Design review of a minibinder against a bacterial methylated-DNA--protein-cysteine methyltransferase

The target is a bacterial methylated-DNA--protein-cysteine methyltransferase, a repair protein that transfers alkyl groups from damaged DNA onto one of its own cysteines.

Target sequence: MIAISHYESPLGTVLLAAKEKSLIGLRITPQTADLSKYHEPIEEQPQNPVLLAAKSRLDRYFAGEKPSINELPLNPIGNKFSQTVRNLLKTIPYGKTTSYGAIAQQVASIRGIKKMSAQAIGGAVGRNPIAIIIPCHRVIGKSGALVGYTGGLDLKIALLQHESNTSTPGSPSNGHPQPPPANFPGLSKKLS

Starting binder, 90 residues: MPSKRLRIKVNGEDRPFPVERLLDFLRRLLSGKPNPSLSLDVDEDGTDVDLVAIAEGLDDDDVVAVQKFLYTDIDDVDYYDFDFEFVDEE

Computed backbone of the complex, before any changes:
Amino acid sequence: MIAISHYESPLGTVLLAAKEKSLIGLRITPQTADLSKYHEPIEEQPQNPVLLAAKSRLDRYFAGEKPSINELPLNPIGNKFSQTVRNLLKTIPYGKTTSYGAIAQQVASIRGIKKMSAQAIGGAVGRNPIAIIIPCHRVIGKSGALVGYTGGLDLKIALLQHESNTSTPGSPSNGHPQPPPANFPGLSKKLS
Amino acid sequence: MPSKRLRIKVNGEDRPFPVERLLDFLRRLLSGKPNPSLSLDVDEDGTDVDLVAIAEGLDDDDVVAVQKFLYTDIDDVDYYDFDFEFVDEE
């Protein structure tokens, strides 16, 4: 049984999904979710405790708080490679960014191989089923290029801008690429 | 020039892996390299694959290309674990 509910956010309607006692999905653009792959019944459960906790955490995130990732049990589907990438994503601080290449180097080291494809990292980042909480939006190109985001670059820009506007100013970069400048004029771009 | 060996192990648990797609990719990758060799061991259910590619001129960029193919072009990639070994063939 897959429990779902919708959450109204500043970025649009979010689809939340839970199985058993864990969050398994968070999609800012619900139409990009494909729950049929679970081959399980799907039921609207707006009073599900996991989904209520996820909504409360989103309320705090959009209010400018920095909730701990450990507040919710997460159990997204993924192989060893995807889990390795997600664990590295979880270490990117709020309001900071890293590059696909930097993650590729870390994955190569963890897995004991000489090189890892940055494009393979991009694939794993894009397949992240739990947006915001697992911060795939904090990964950008080496030059600051946004490259891509599931649901469109406008959502990625908005998340990065939100975190930049609510971060403590003045801290030096530790070698990570910087997020886009705060106060983007408009987010409407024709992006697929 | 020395031969290199790339070993690719796939674990699909209970899901068959589309090995012919990987073979087609490797045949194209090895095209034009001297003394190419491919060997393949697939279990009864098609879920575990042990593939070895050997050629002169095989390099780290080739390994990166295989990774990109597997992790971006294979459908339902999250059902498969891949392990890579890339060493000199002596």
């Amino acid at each position: 049984m897959i429990a779902i509910s919708h959450y109204e956010s500043p970025l649009g309607t979010v689809l939340l999904a839970a199985k058993e006692k864990s969050l398994i999905g968070l999609r800012i653009t619900p139409q990009t979710a494909d729950l049929s792959k679970y081959h399980e019944p799907i039921e609207e459960q707006p009073q599900n405790p996991v989904l209520l906790a996820a909504k409360s955490r989103l309320d705090r995130y959009f209010a400018g708080e920095k909730p701990s990732i450990n507040e919710l049990p997460l159990n997204p589907i993924g192989n060893k490679f995807s889990q390795t990438v997600r664990n590295l994503l979880k270490t990117i601080p709020y309001g900071k960014t890293t590059s696909y290449g930097a993650i590729a180097q870390q994955v190569a080291s963890i897995r004991g191989i000489k090189k890892m494809s940055a494009q393979a990292i991009g694939g794993a980042v894009g397949r992240n089923p739990i947006a915001i909480i697992i911060p795939c939006h904090r990964v950008i190109g080496k030059s600051g290029a946004l490259v891509g985001y599931t649901g469109g670059l406008d959502l990625k820009i908005a998340l990065l801008q939100h975190e930049s506007n609510t971060s403590t100013p003045g801290s030096p970069s530790n070698g990570h690429p910087q997020p886009p400048p705060a106060n983007f004029p408009g987010l409407s771009k024709k992006l697929s | 020039m020395p031969s290199k060996r790339l070993r690719i192990k796939v674990n699909g648990e209970d899901r068959p892996f589309p090995v012919e797609r990987l073979l087609d990719f490797l045949r194209r990758l090895l095209s034009g390299k001297p003394n190419p060799s491919l060997s393949l061991d697939v279990d009864e259910d098609g879920t575990d694959v042990d593939l070895v590619a050997i050629a002169e001129g095989l390099d780290d960029d080739d390994v990166v290309a295989v990774q990109k193919f597997l992790y971006t072009d294979i459908d339902d990639v999250d059902y498969y674990d891949f392990d890579f070994e890339f060493v000199d063939e002596e």

The site is rich in positive charge and centers on two stretches of the target, one around N79, K80 and F81 and the other running from R111 to R127. The starting binder lays helix 2 mainly against the second stretch, while the following loop and strand 4 run along the first. All structures and outcomes here come from computer prediction, and none from experiment. Each design is compared with the template, meaning the best design up to that point.

Design 1. When Q67L is introduced into the template, predicted binding is greatly weakened. Binder Q67, in helix 2, hydrogen bonds to the backbone of target K115 and S117 and rests against target M116. The mutant cannot be placed reliably on the target, plausibly because a leucine side chain cannot make those hydrogen bonds.

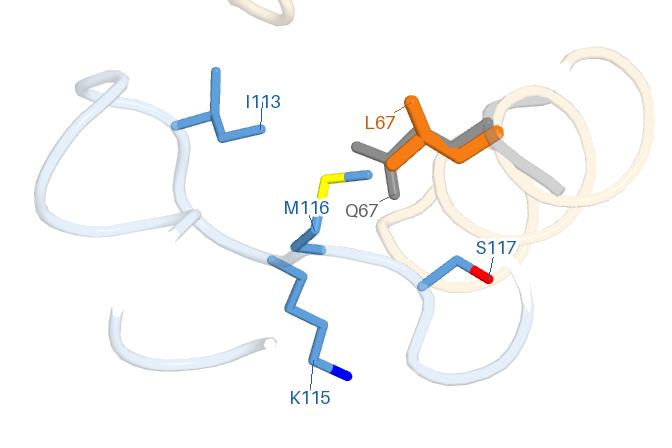
Q67L laid onto the template's pose, with the old side chain gray, the new one orange, and target I113, K115, M116 and S117 blue. These views use one predicted model apiece and draw its polar contacts as dashes; the description keeps to bonds found in a majority of the models.

Design 2. D81Y is predicted to make the binder far inferior to the template. Binder D81, in strand 4, lies against target K80 and hydrogen bonds to its backbone. With tyrosine no dependable binding mode emerges, which suggests that a neutral ring cannot stand in for the short acidic side chain.

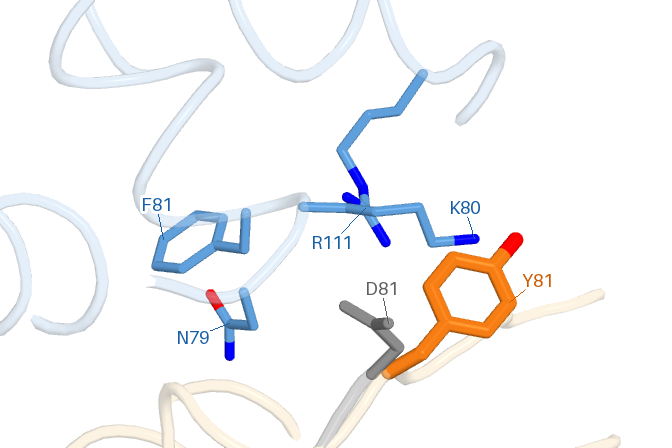
D81Y overlaid on the template's pose, near target N79, K80, F81 and R111.

Design 3. The Y79F mutant looks like an improvement in the prediction. Y79, in the binder's loop, has no consistent target contact, whereas phenylalanine settles against target K37. Removing the hydroxyl may let the ring sit more easily along the lysine's hydrocarbon stem. Binder D83 loses its salt bridge to target R111, apparently a tolerable cost. Y79F joins the template.

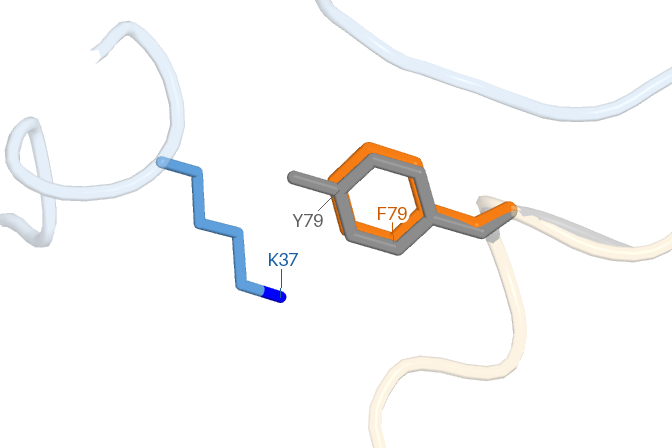
Y79F beside target K37.

Design 4. The binder with K68N is expected to bind much less tightly than the template. Binder K68, in helix 2, leans on target Q119. Asparagine keeps that contact and adds hydrogen bonds to target S117 and Q119, but binder Y71 loses its backbone hydrogen bond to target R127. The new bonds seemingly cannot make up for that loss or for the missing lysine.

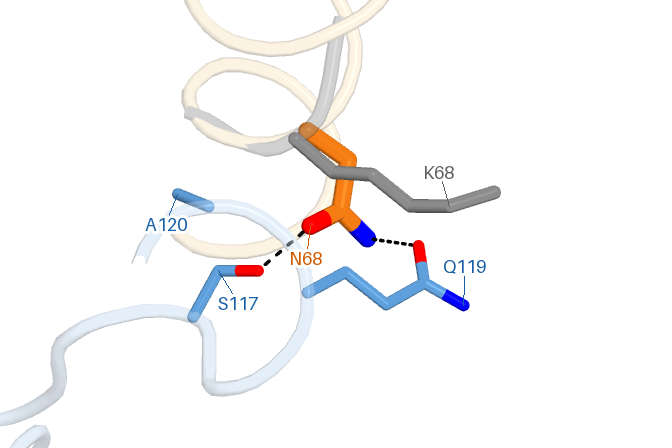
K68N with target S117, Q119 and A120.

Design 5. With V77F in the template, modelled binding falls sharply. V77, in the binder's loop, touches target R127 and hydrogen bonds through its backbone to target N79. Phenylalanine keeps both and adds packing against that asparagine. Neighboring binder D78, however, gains a salt bridge to target K37 while losing its contact with target G78, its backbone pairing with target N79 and its salt bridge to target R127. The ring probably unsettles the loop.

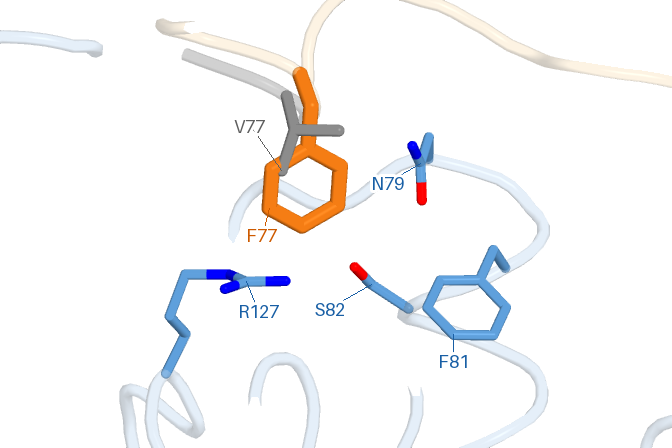
V77F among target N79, F81, S82 and R127.

Design 6. In computed binding, E13R makes the binder superior to the template. Position 13 lies in a binder loop, and neither residue makes lasting contact with the target, so the contacts do not explain the gain. E13R is carried forward with Y79F.

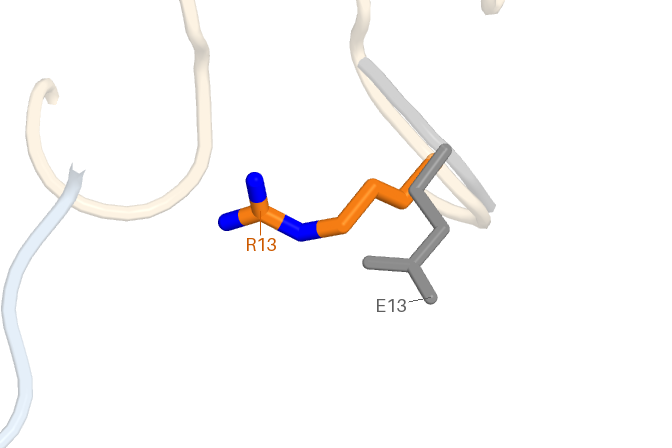
E13R, with no target residue close enough to draw.

Design 7. The Y71R mutant looks like a large step backward in predicted binding. Binder Y71, in helix 2, nestles against target F81, M116 and A120, hydrogen bonds to target R111, and bonds through its backbone to target R127. The mutant yields no trustworthy pose. A positive charge likely suits neither this hydrophobic patch nor the arginines bordering it.

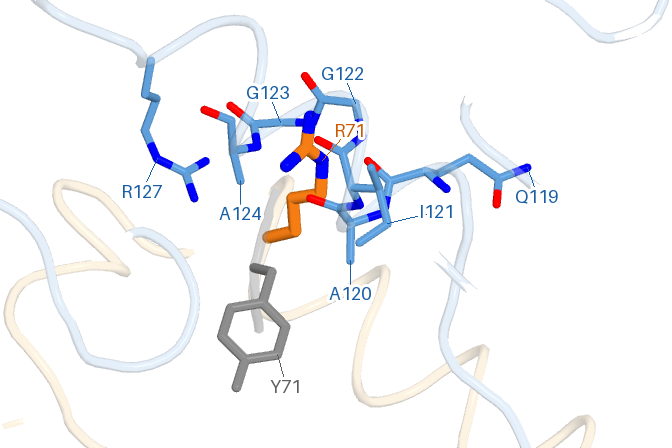
Y71R overlaid on the template's pose, with target Q119 through A124 and R127.

Design 8. The binder with D81S is predicted to hold the target far more weakly than the template does. Serine retains neither the packing against target K80 nor the hydrogen bond to its backbone, and finds no other stable partner. Being small and polar is apparently not enough here.

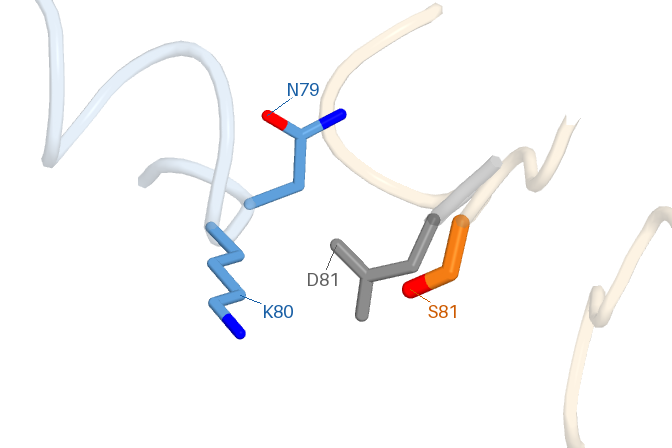
D81S beside target N79 and K80.

Design 9. When D78E enters the template, predicted binding improves. D78, in the binder's loop, already touches target G78, hydrogen bonds to target S82 and the backbone of target N79, and forms a salt bridge with target R127. Glutamate preserves all of this, adding packing against target R127 and a salt bridge to target R86. Its extra methylene probably lets the same charge reach both arginines. D78E is kept alongside Y79F and E13R.

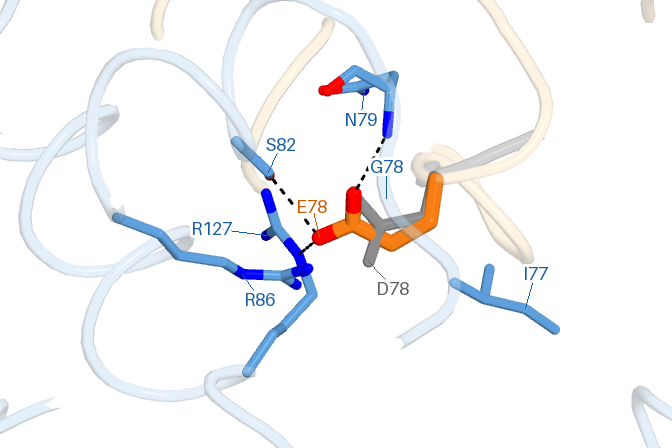
D78E with target I77, G78, N79, S82, R86 and R127.

Design 10. V77W leaves the binder inferior to the template in modelled binding. Tryptophan keeps valine's contacts and spreads onto target N79, F81 and A124, and binder E78 gains a salt bridge to target K37. Yet binder D60 loses its salt bridge to target K114, binder Y71 its backbone bond to target R127, and binder E78 its contact with target G78. As with phenylalanine, extra local packing seems to come at the expense of other contacts.

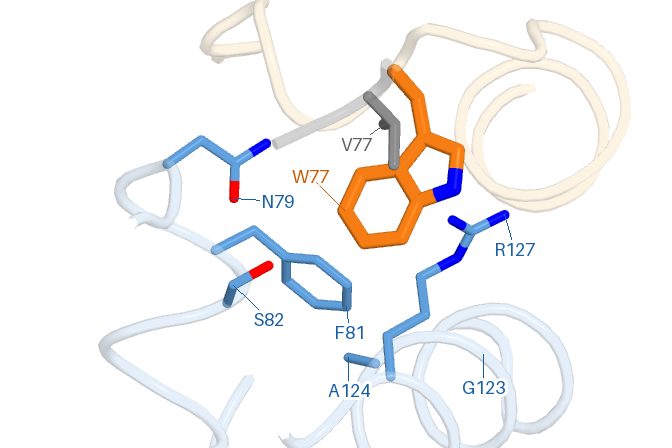
V77W among target N79, F81, S82, G123, A124 and R127.

Design 11. The D81A mutant looks like a major setback in the prediction. Alanine removes the carboxylate that bonds to the backbone of target K80, and no convincing complex results. Since so small a residue also fares badly, crowding alone is unlikely to explain this position's sensitivity.

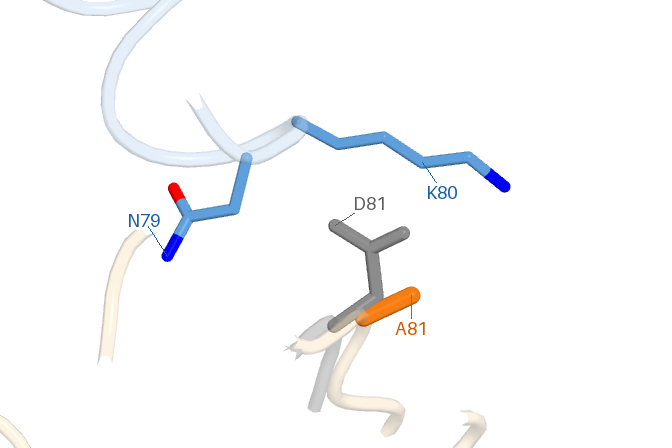
D81A overlaid on the template's pose, beside target N79 and K80.

Design 12. The binder with Y71E is expected to bind less tightly than the template. Glutamate still touches target F81 and A120, keeps the backbone bond to target R127 and adds a salt bridge to it. It loses the packing against target M116 and the hydrogen bond to target R111. A complementary charge seems to repay only part of what the tyrosine provides.

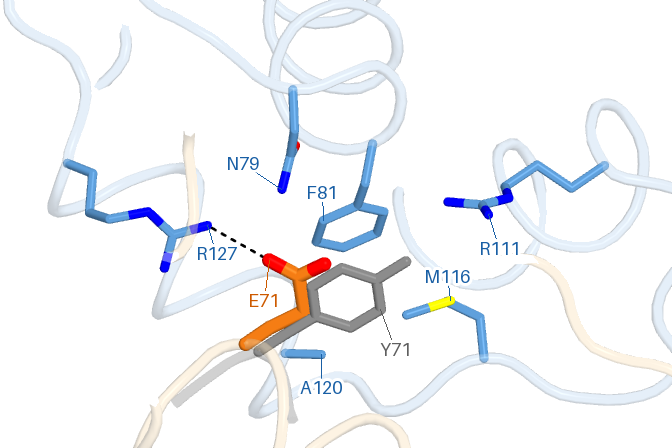
Y71E with target N79, F81, R111, M116, A120 and R127.

Design 13. When R15Q is introduced, computed binding is essentially unchanged. R15, in a binder loop, only grazes target H39, and glutamine has no persistent target contact. That marginal interaction probably contributes little, and the template keeps R15.

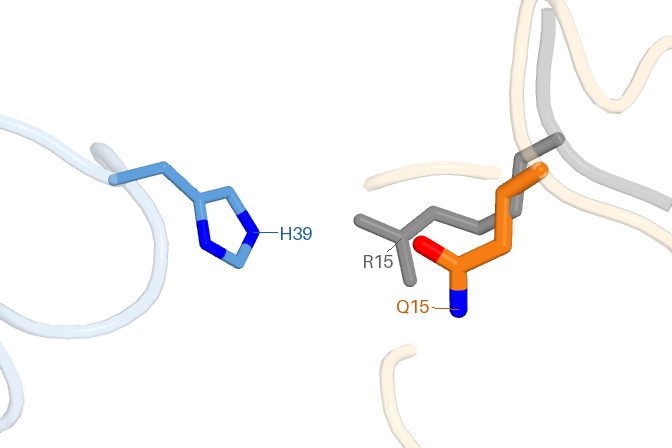
R15Q near target H39.

Design 14. Y71T is predicted to make the binder much poorer than the template. Threonine retains contact with target F81 and A120 and the backbone bond to target R127, but the contacts with target M116 and R111 disappear and the binder shifts on the target. It presumably lacks both tyrosine's reach and glutamate's partly compensating charge.

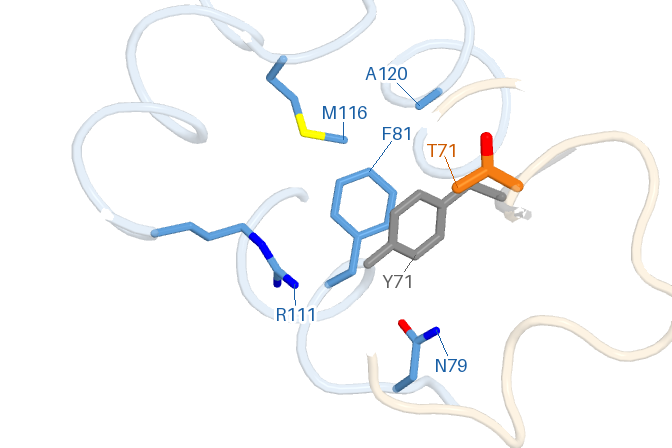
Y71T with target N79, F81, R111, M116 and A120.

Design 15. The K68V mutant looks like a large loss in modelled binding. Valine still meets target Q119, and binder T72 now touches it too, so the contacts do not account for the drop. Together with K68N, this hints that lysine's length or charge matters. Both replacements also favor helices less than lysine does.

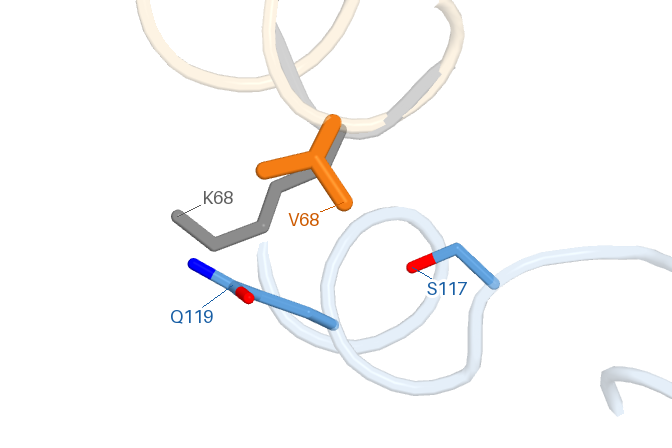
K68V beside target S117 and Q119.

Design 16. The binder with F82Q is expected to bind far more weakly than the template. Binder F82, in strand 4, makes a backbone hydrogen bond to target R111, whereas glutamine bonds to target N79. Binder Y71 also loses contact with target M116, binder Y80 its backbone bond to target N79, and binder D81 its packing against target K80. The ring may therefore brace this part of the binder.

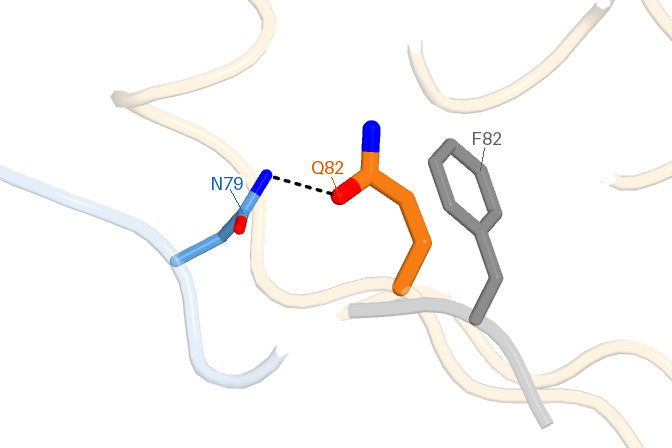
F82Q beside target N79.

Design 17. With D81I in the template, predicted binding is severely weakened. An isoleucine side chain cannot hydrogen bond to the backbone of target K80, and the mutant's placement is uncertain. As with tyrosine, serine and alanine, loss of the carboxylate is the likely cause.

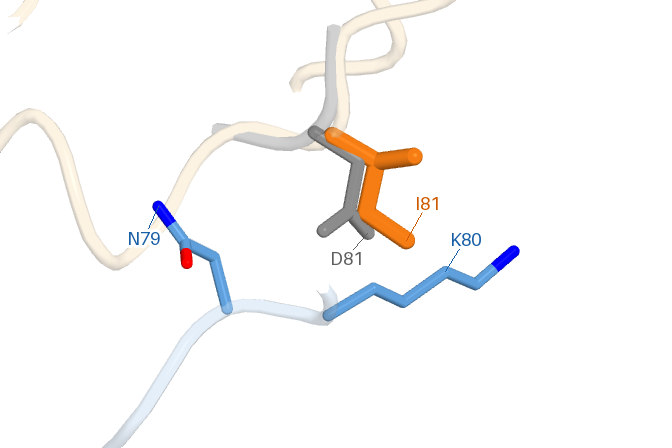
D81I overlaid on the template's pose, beside target N79 and K80.

The best overall is design 9, which carries E13R, D78E and Y79F. It is predicted to bind far better than the starting binder, and its interface is modelled with confidence.

Final sequence: MPSKRLRIKVNGRDRPFPVERLLDFLRRLLSGKPNPSLSLDVDEDGTDVDLVAIAEGLDDDDVVAVQKFLYTDIDDVEFYDFDFEFVDEE

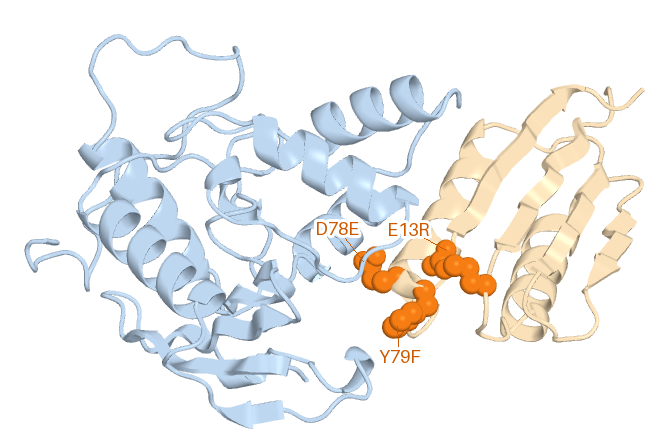
The whole final complex, with the target pale blue, the binder pale orange, and the side chains changed by E13R, D78E and Y79F as orange spheres.

The predictions favor a binder that meets this basic site with precisely placed acids. Binder position 78 does better with glutamate, which spans target R86 and R127, and position 81 prefers aspartate, against target K80, to every replacement tried. In helix 2 they favor Q67 for hydrogen bonds to the target backbone, K68 beside target Q119, and Y71 on the patch formed by target F81, M116 and A120. Binder D60, D61 and V64 also make contact around target K115, but remain untested.

In the binder's loop and strand, the predictions favor a compact V77, F79 against target K37 and I77, and F82 as a probable brace. Binder R13 is favored without a visible reason. They argue against aromatic rings at position 77, against giving up the tyrosine at 71, and against adding a local contact at the cost of the established bonds to target N79 and R127.